Q: The target is an HPr family phosphocarrier protein from Eubacteriales, possibly a single domain of it.

Target sequence: MFNIPITITNQKEIMDVFEIFTKFPHETIMIKNGDIAIDGHSIMGFFSLDINKPVELVLNSEPTESFTNALSKYMVAA

Starting minibinder: SAEEYARAYEVMSGMPPETLSEIMKLAQAAADDGSFAFALLSKEEQEELDRLFVADPSLENFKKVLNLQKKLVAEKKAQ

Modelled complex:
Amino acid sequence: MFNIPITITNQKEIMDVFEIFTKFPHETIMIKNGDIAIDGHSIMGFFSLDINKPVELVLNSEPTESFTNALSKYMVAA
Amino acid sequence: SAEEYARAYEVMSGMPPETLSEIMKLAQAAADDGSFAFALLSKEEQEELDRLFVADPSLENFKKVLNLQKKLVAEKKAQ
Repeated sequence: MFNIPITITNQKEIMDVFEIFTKFPHETIMIKNGDIAIDGHSIMGFFSLDINKPVELVLNSEPTESFTNALSKYMVAA
Repeated sequence: SAEEYARAYEVMSGMPPETLSEIMKLAQAAADDGSFAFALLSKEEQEELDRLFVADPSLENFKKVLNLQKKLVAEKKAQ
């Protein structure tokens, strides 16, 4: 499991992140939002996200460079 | 599947900004009162609701799909 904390500050950013994920259809992506988890490719799931709670991406495989680059704007600095 | 994700991308790309804004407003209100709790549904239920919305990505259909989601959540909580 590979966990990537991200910051999303508004509804536009939620939709921008979803659009990015649709470009990686072979990645298994789960989104932890506080105590819940949703499928990263679920459009209804994205509508349910609460940006007032922490958002963390959970991948089954090591993130590729292209995936990391696409999401770099939203990543929390370590 | 890749085809399903490609369709979801087309939906997001083609959605009028006004429609998206209204959907997000309804989703937030339902989340605030606890009736929009999508993660409580089974994966099969989540996938079915996604398919229903993607087939007709309109505000009117979102309201219908959201109401179905609320009904399913209420059934989960009643168990």

What is the site like?

A: It is mostly helical. Target Met15, Phe18, Ile43, Met44 and Phe47 offer hydrophobic surface, while Glu19 and Ser42 offer polar partners. All structures here are modeled, and all outcomes are predictions rather than measurements. Each mutant is made from the template, the best binder so far.

Q: What happens with binder Tyr5 to Arg and Phe62 to Tyr?

A: The mutant ranks worse. In helix 1, Arg5 trades tyrosine's packing against target Pro25 for a hydrogen bond to its backbone. In helix 4, Tyr62 keeps phenylalanine's contacts with target Met44 and Phe47. Either mutation could be responsible.

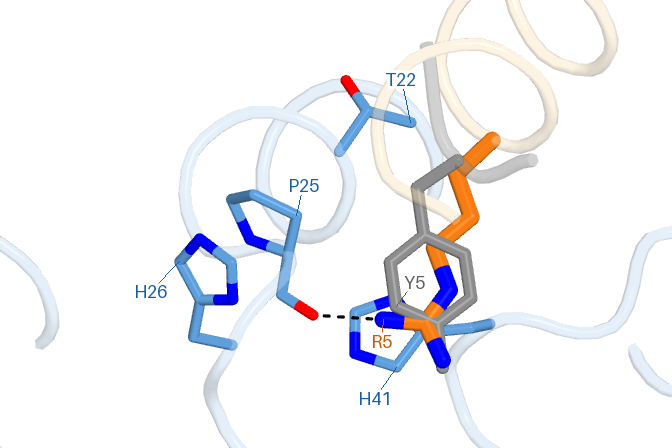
Tyr5 to Arg (old side chain gray, new orange), with target Thr22, Pro25 and His41 in blue. Throughout, dashed lines are the polar contacts of just the one model drawn; a bond that most other predictions lack is treated as absent in the text.

Q: And Ala6 to Arg with Ala39 to Glu?

A: This pair ranks better and becomes the template. Arg6 in helix 1 grazes target Thr22, where alanine had no steady contact, and loop residue 39 shifts from target Ile36 to Ala37. These modest changes do not clearly explain the gain.

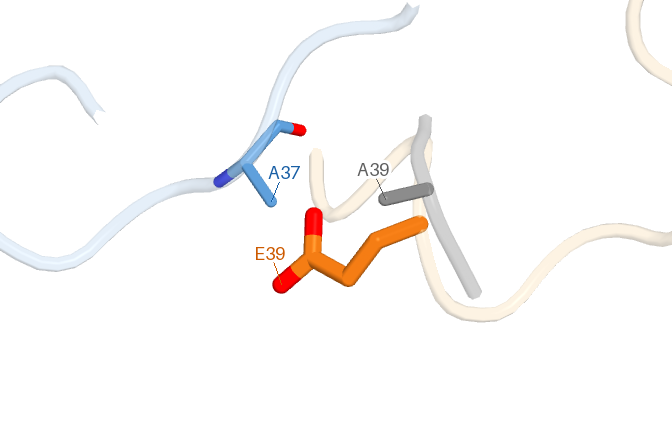
Ala39 to Glu beside target Ala37, with the old binder overlaid on the new pose.

Q: What about Phe38 to Tyr and Phe53 to Pro?

A: Predicted affinity decreases sharply. Loop residue Tyr38 hydrogen-bonds to target Ser42 but leaves Met44. Pro53 only brushes target Ile43, Met44 and Phe47, which phenylalanine covered, and proline may also distort helix 3.

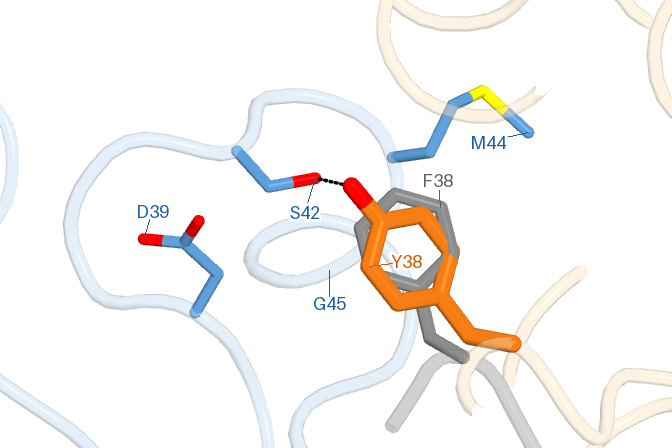
Phe38 to Tyr, with target Ser42 and Met44.

Q: How does Tyr5 to Arg fare with Ser21 to Asn?

A: It scores below the template. Arg5 hydrogen-bonds to the target backbone at Pro25 and Glu27 but loses Thr22, while position 21 in helix 2 loses a faint contact with target Gln11. Both Arg5 mutants fall behind, suggesting that a ring fits better, though neither isolates the mutation.

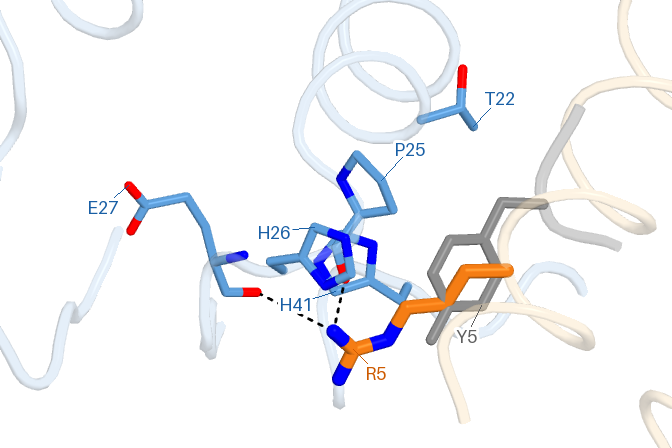
Tyr5 to Arg, with target Pro25, Glu27 and His41.

Q: What does Asp50 to Tyr do in the binder?

A: It is predicted to stabilize the complex and is carried forward. This helix 3 aspartate hydrogen-bonded to target Ser42 and the Met44 backbone. Tyrosine gives up those bonds but still lies against target Ile43 and Met44, hydrophobic neighbors that may prefer a ring to a charge.

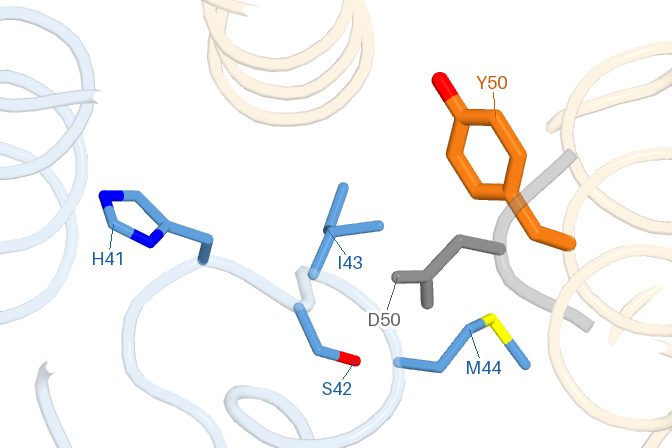
Binder Asp50 to Tyr, with target Ser42, Ile43 and Met44.

Q: And Phe53 to Asn?

A: The predicted effect is strongly negative. Phenylalanine rested on target Met44 and Phe47, whereas asparagine scarcely reaches Met44. A small polar group seems a poor cover for this patch.

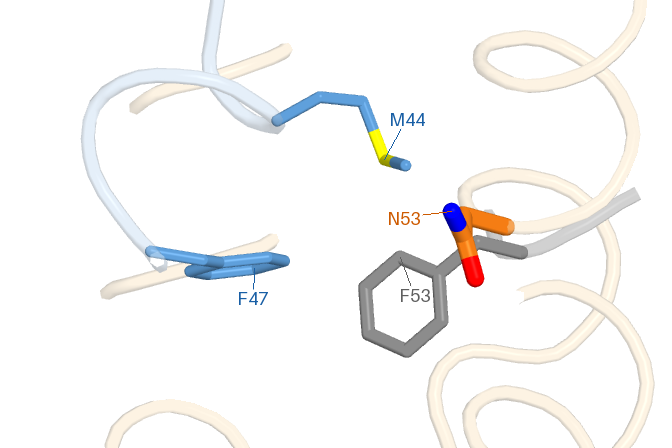
Phe53 to Asn, with target Met44 and Phe47.

Q: What about Arg6 to Met with Leu49 to Asp?

A: The mutant ranks far worse. In the current template, Arg6 forms a salt bridge with target Glu19, which methionine cannot make. Asp49 in helix 3 skims target Met44 as leucine did, but its charge may be unwelcome there.

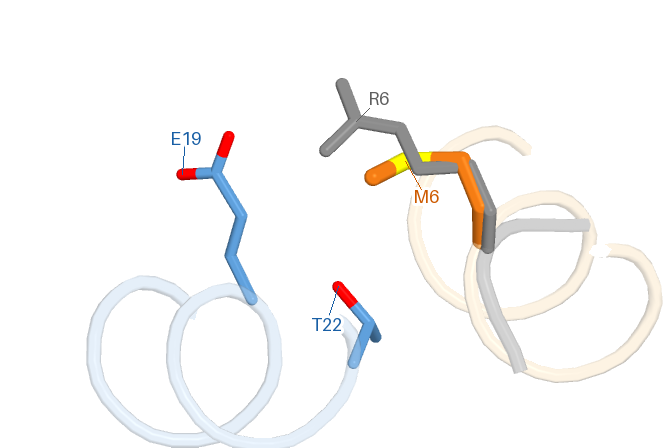
Arg6 to Met, with target Glu19 and Thr22.

Q: How do Ala31 to Leu and Tyr50 to Phe fare?

A: They score far below the template. Ala31 in helix 2 lightly touched target Ile36 and Ser48, and Tyr50 met target Ile43 and Met44. The mutant cannot be placed reliably, so crowding by leucine or a need for the hydroxyl remains conjecture.

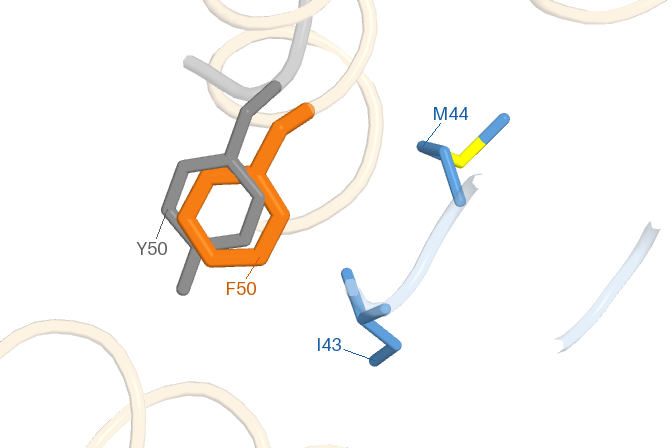
Tyr50 to Phe, with target Ile43 and Met44.

Q: And Ile23 to Val with Phe36 to Arg?

A: Predicted affinity decreases greatly, and the binding pose is uncertain. Ile23 in helix 2 contacted target Phe47, and loop residue Phe36 contacted target Ser48. Shortening one or charging the other could spoil that packing.

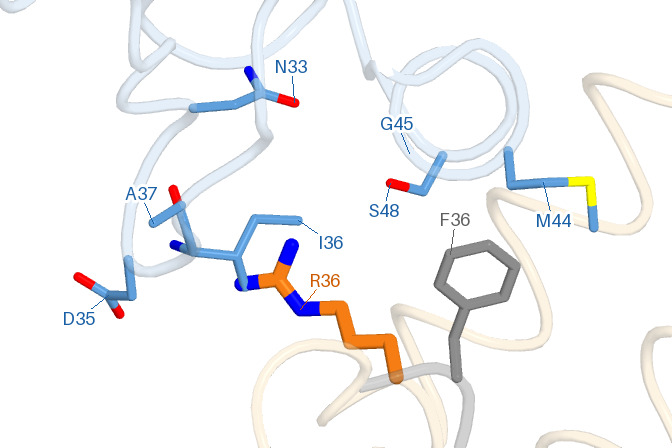
Phe36 to Arg, overlaid on the template's pose near target Met44, Gly45 and Ser48.

Q: What comes of Ala2 to Tyr and Phe38 to Gln?

A: Predicted affinity increases, making this the template. Tyr2 in helix 1 keeps alanine's contact with target Pro25 and also reaches Thr22. Gln38 exchanges packing on target Met44 for a hydrogen bond to Ser42. The larger ring, the polar pairing or both may help.

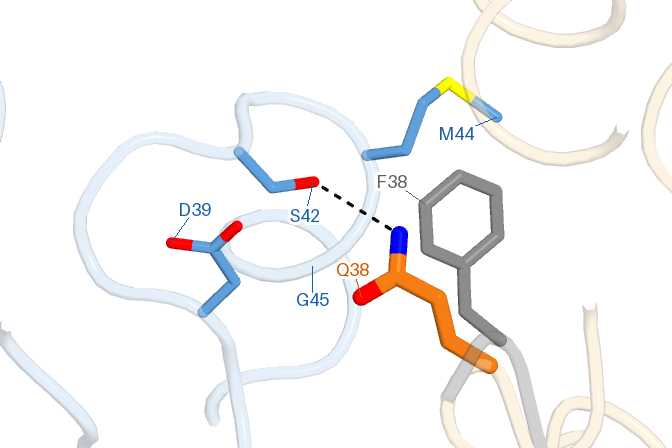
Phe38 to Gln, with target Ser42 and Met44.

Q: What about Phe36 to Asp?

A: It is predicted to destabilize the complex severely. Phe36 sits against target Met44 and Ser48 in the template, but the mutant has no dependable pose. A short, charged side chain probably cannot replace that nonpolar surface.

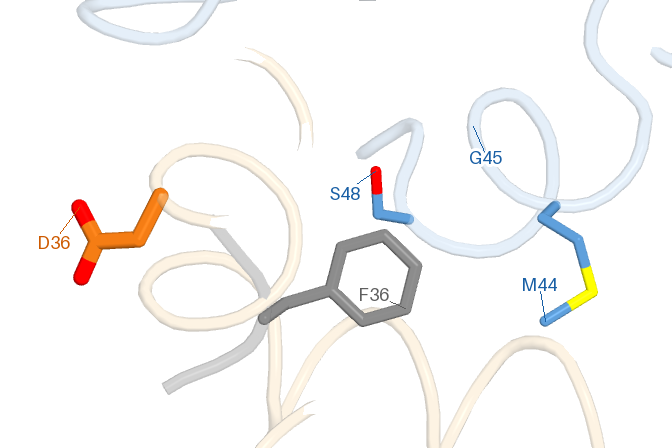
Phe36 to Asp, overlaid on the template's pose near target Met44, Gly45 and Ser48.

Q: And Gln69 to Phe?

A: The mutant ranks worse. Both side chains, in helix 4, only graze target Met44, while binder Phe53 loses its contact with that methionine. The added ring may disturb existing packing.

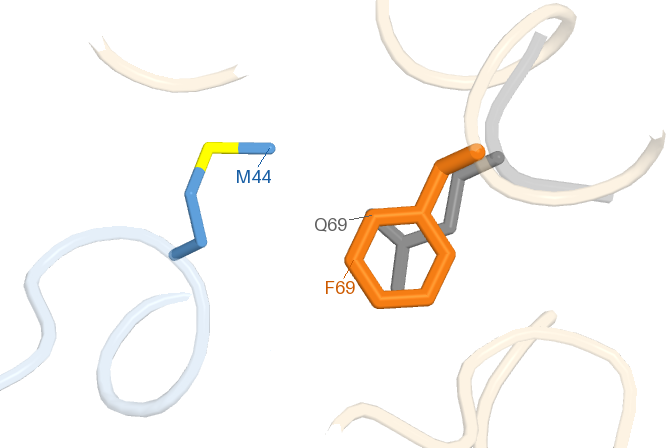
Gln69 to Phe, with target Met44.

Q: What happens with Tyr9 to Asn and Glu39 to Asn?

A: The pair scores far below the template. Tyr9 in helix 1 spanned target Met15, Phe18 and Glu19, hydrogen-bonding to the last; asparagine keeps only packing against Glu19. Binder Arg6 also loses its salt bridge. Position 39 loses just a faint contact with target Ala37, so position 9 is the likelier cause.

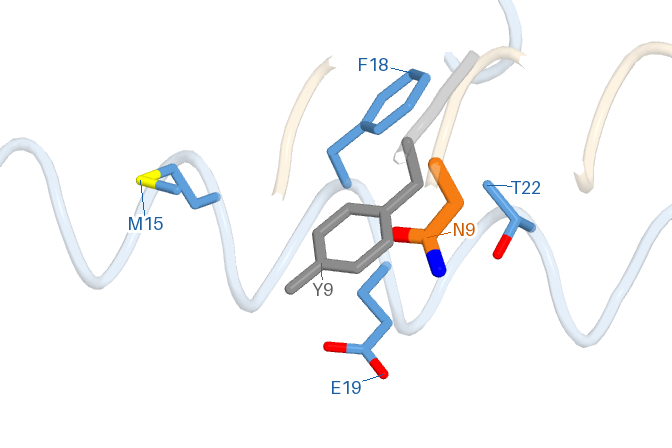
Tyr9 to Asn, with target Met15, Phe18 and Glu19.

Q: How about Phe53 to Ile?

A: It ranks far worse. Isoleucine keeps target Met44 but misses Phe47, and several binder residues lose contact with target Ile43. Alongside proline and asparagine, this suggests that the position needs the ring's reach as well as hydrophobicity.

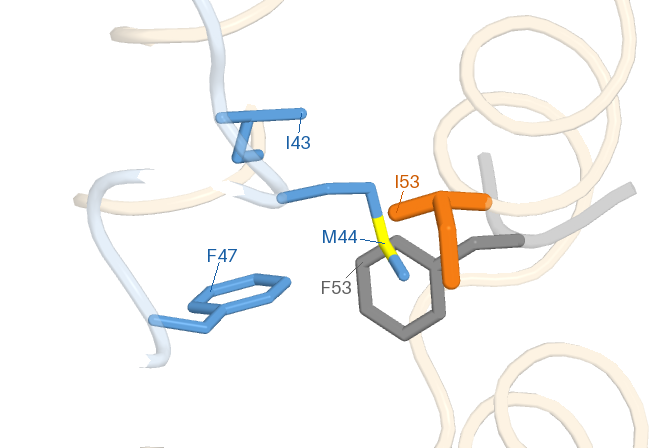
Phe53 to Ile, with target Ile43, Met44 and Phe47.

Q: And binder Met15 to Trp with Gln28 to Ala?

A: The predicted effect is large and negative. The loop methionine touched target Phe47. Gln28 in helix 2 lay along target Ser48, Leu49 and Asp50, hydrogen-bonding to the Leu49 backbone. Neither replacement holds a steady contact, so both losses may matter.

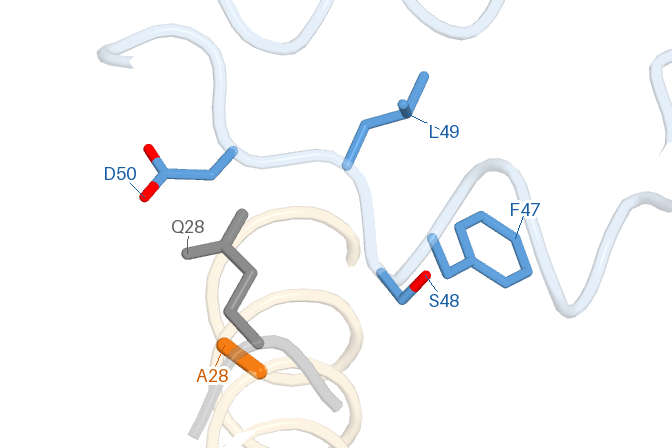
Gln28 to Ala, with target Ser48, Leu49 and Asp50.

Q: What does Met12 to Arg do?

A: Predicted affinity decreases steeply, with no trustworthy pose. Met12 in helix 1 nestled among target Met15, Phe18 and Ile43, where burying a charge would probably be costly.

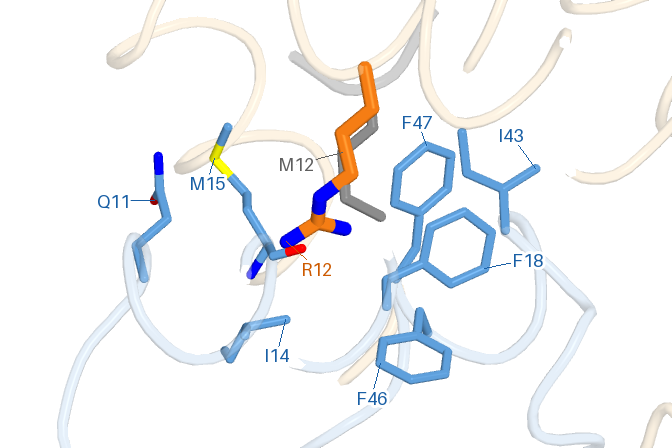
Met12 to Arg, overlaid on the template's pose near target Met15, Phe18 and Ile43.

Q: Which design is best overall?

A: The one combining Ala2 to Tyr, Ala6 to Arg, Phe38 to Gln, Ala39 to Glu and Asp50 to Tyr. It ranks far better than the start, with a confidently predicted interface.

Final sequence: SYEEYRRAYEVMSGMPPETLSEIMKLAQAAADDGSFAQELLSKEEQEELYRLFVADPSLENFKKVLNLQKKLVAEKKAQ

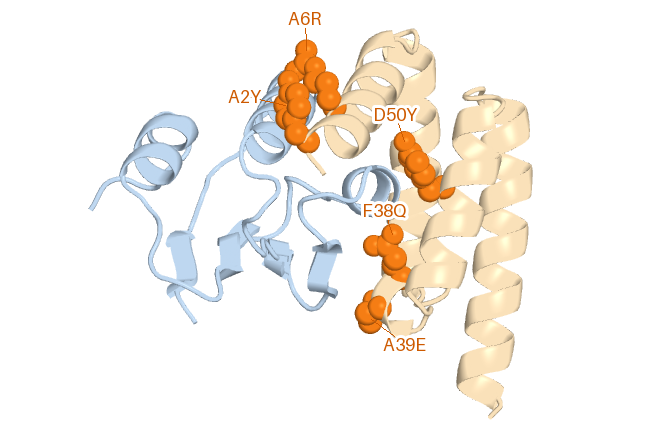
The final complex, with the target pale blue, the binder pale orange and the mutated side chains as orange spheres.

Q: What does this target want from a binder?

A: The predictions favor broad hydrophobic cover: binder Tyr9 and Met12 over target Met15 and Phe18, binder Phe53 over target Met44 and Phe47, binder Phe36 beside target Met44, and binder Tyr50 against target Ile43.

Around that core, they favor binder tyrosines at 2 and 5 near target Pro25, and binder Arg6, Gln28 and Gln38 paired respectively with target Glu19, the Leu49 backbone and Ser42. These preferences come from paired mutations and are less certain.

They disfavor arginine at binder position 12, charge at 36, smaller side chains at 53 and an added ring at 69.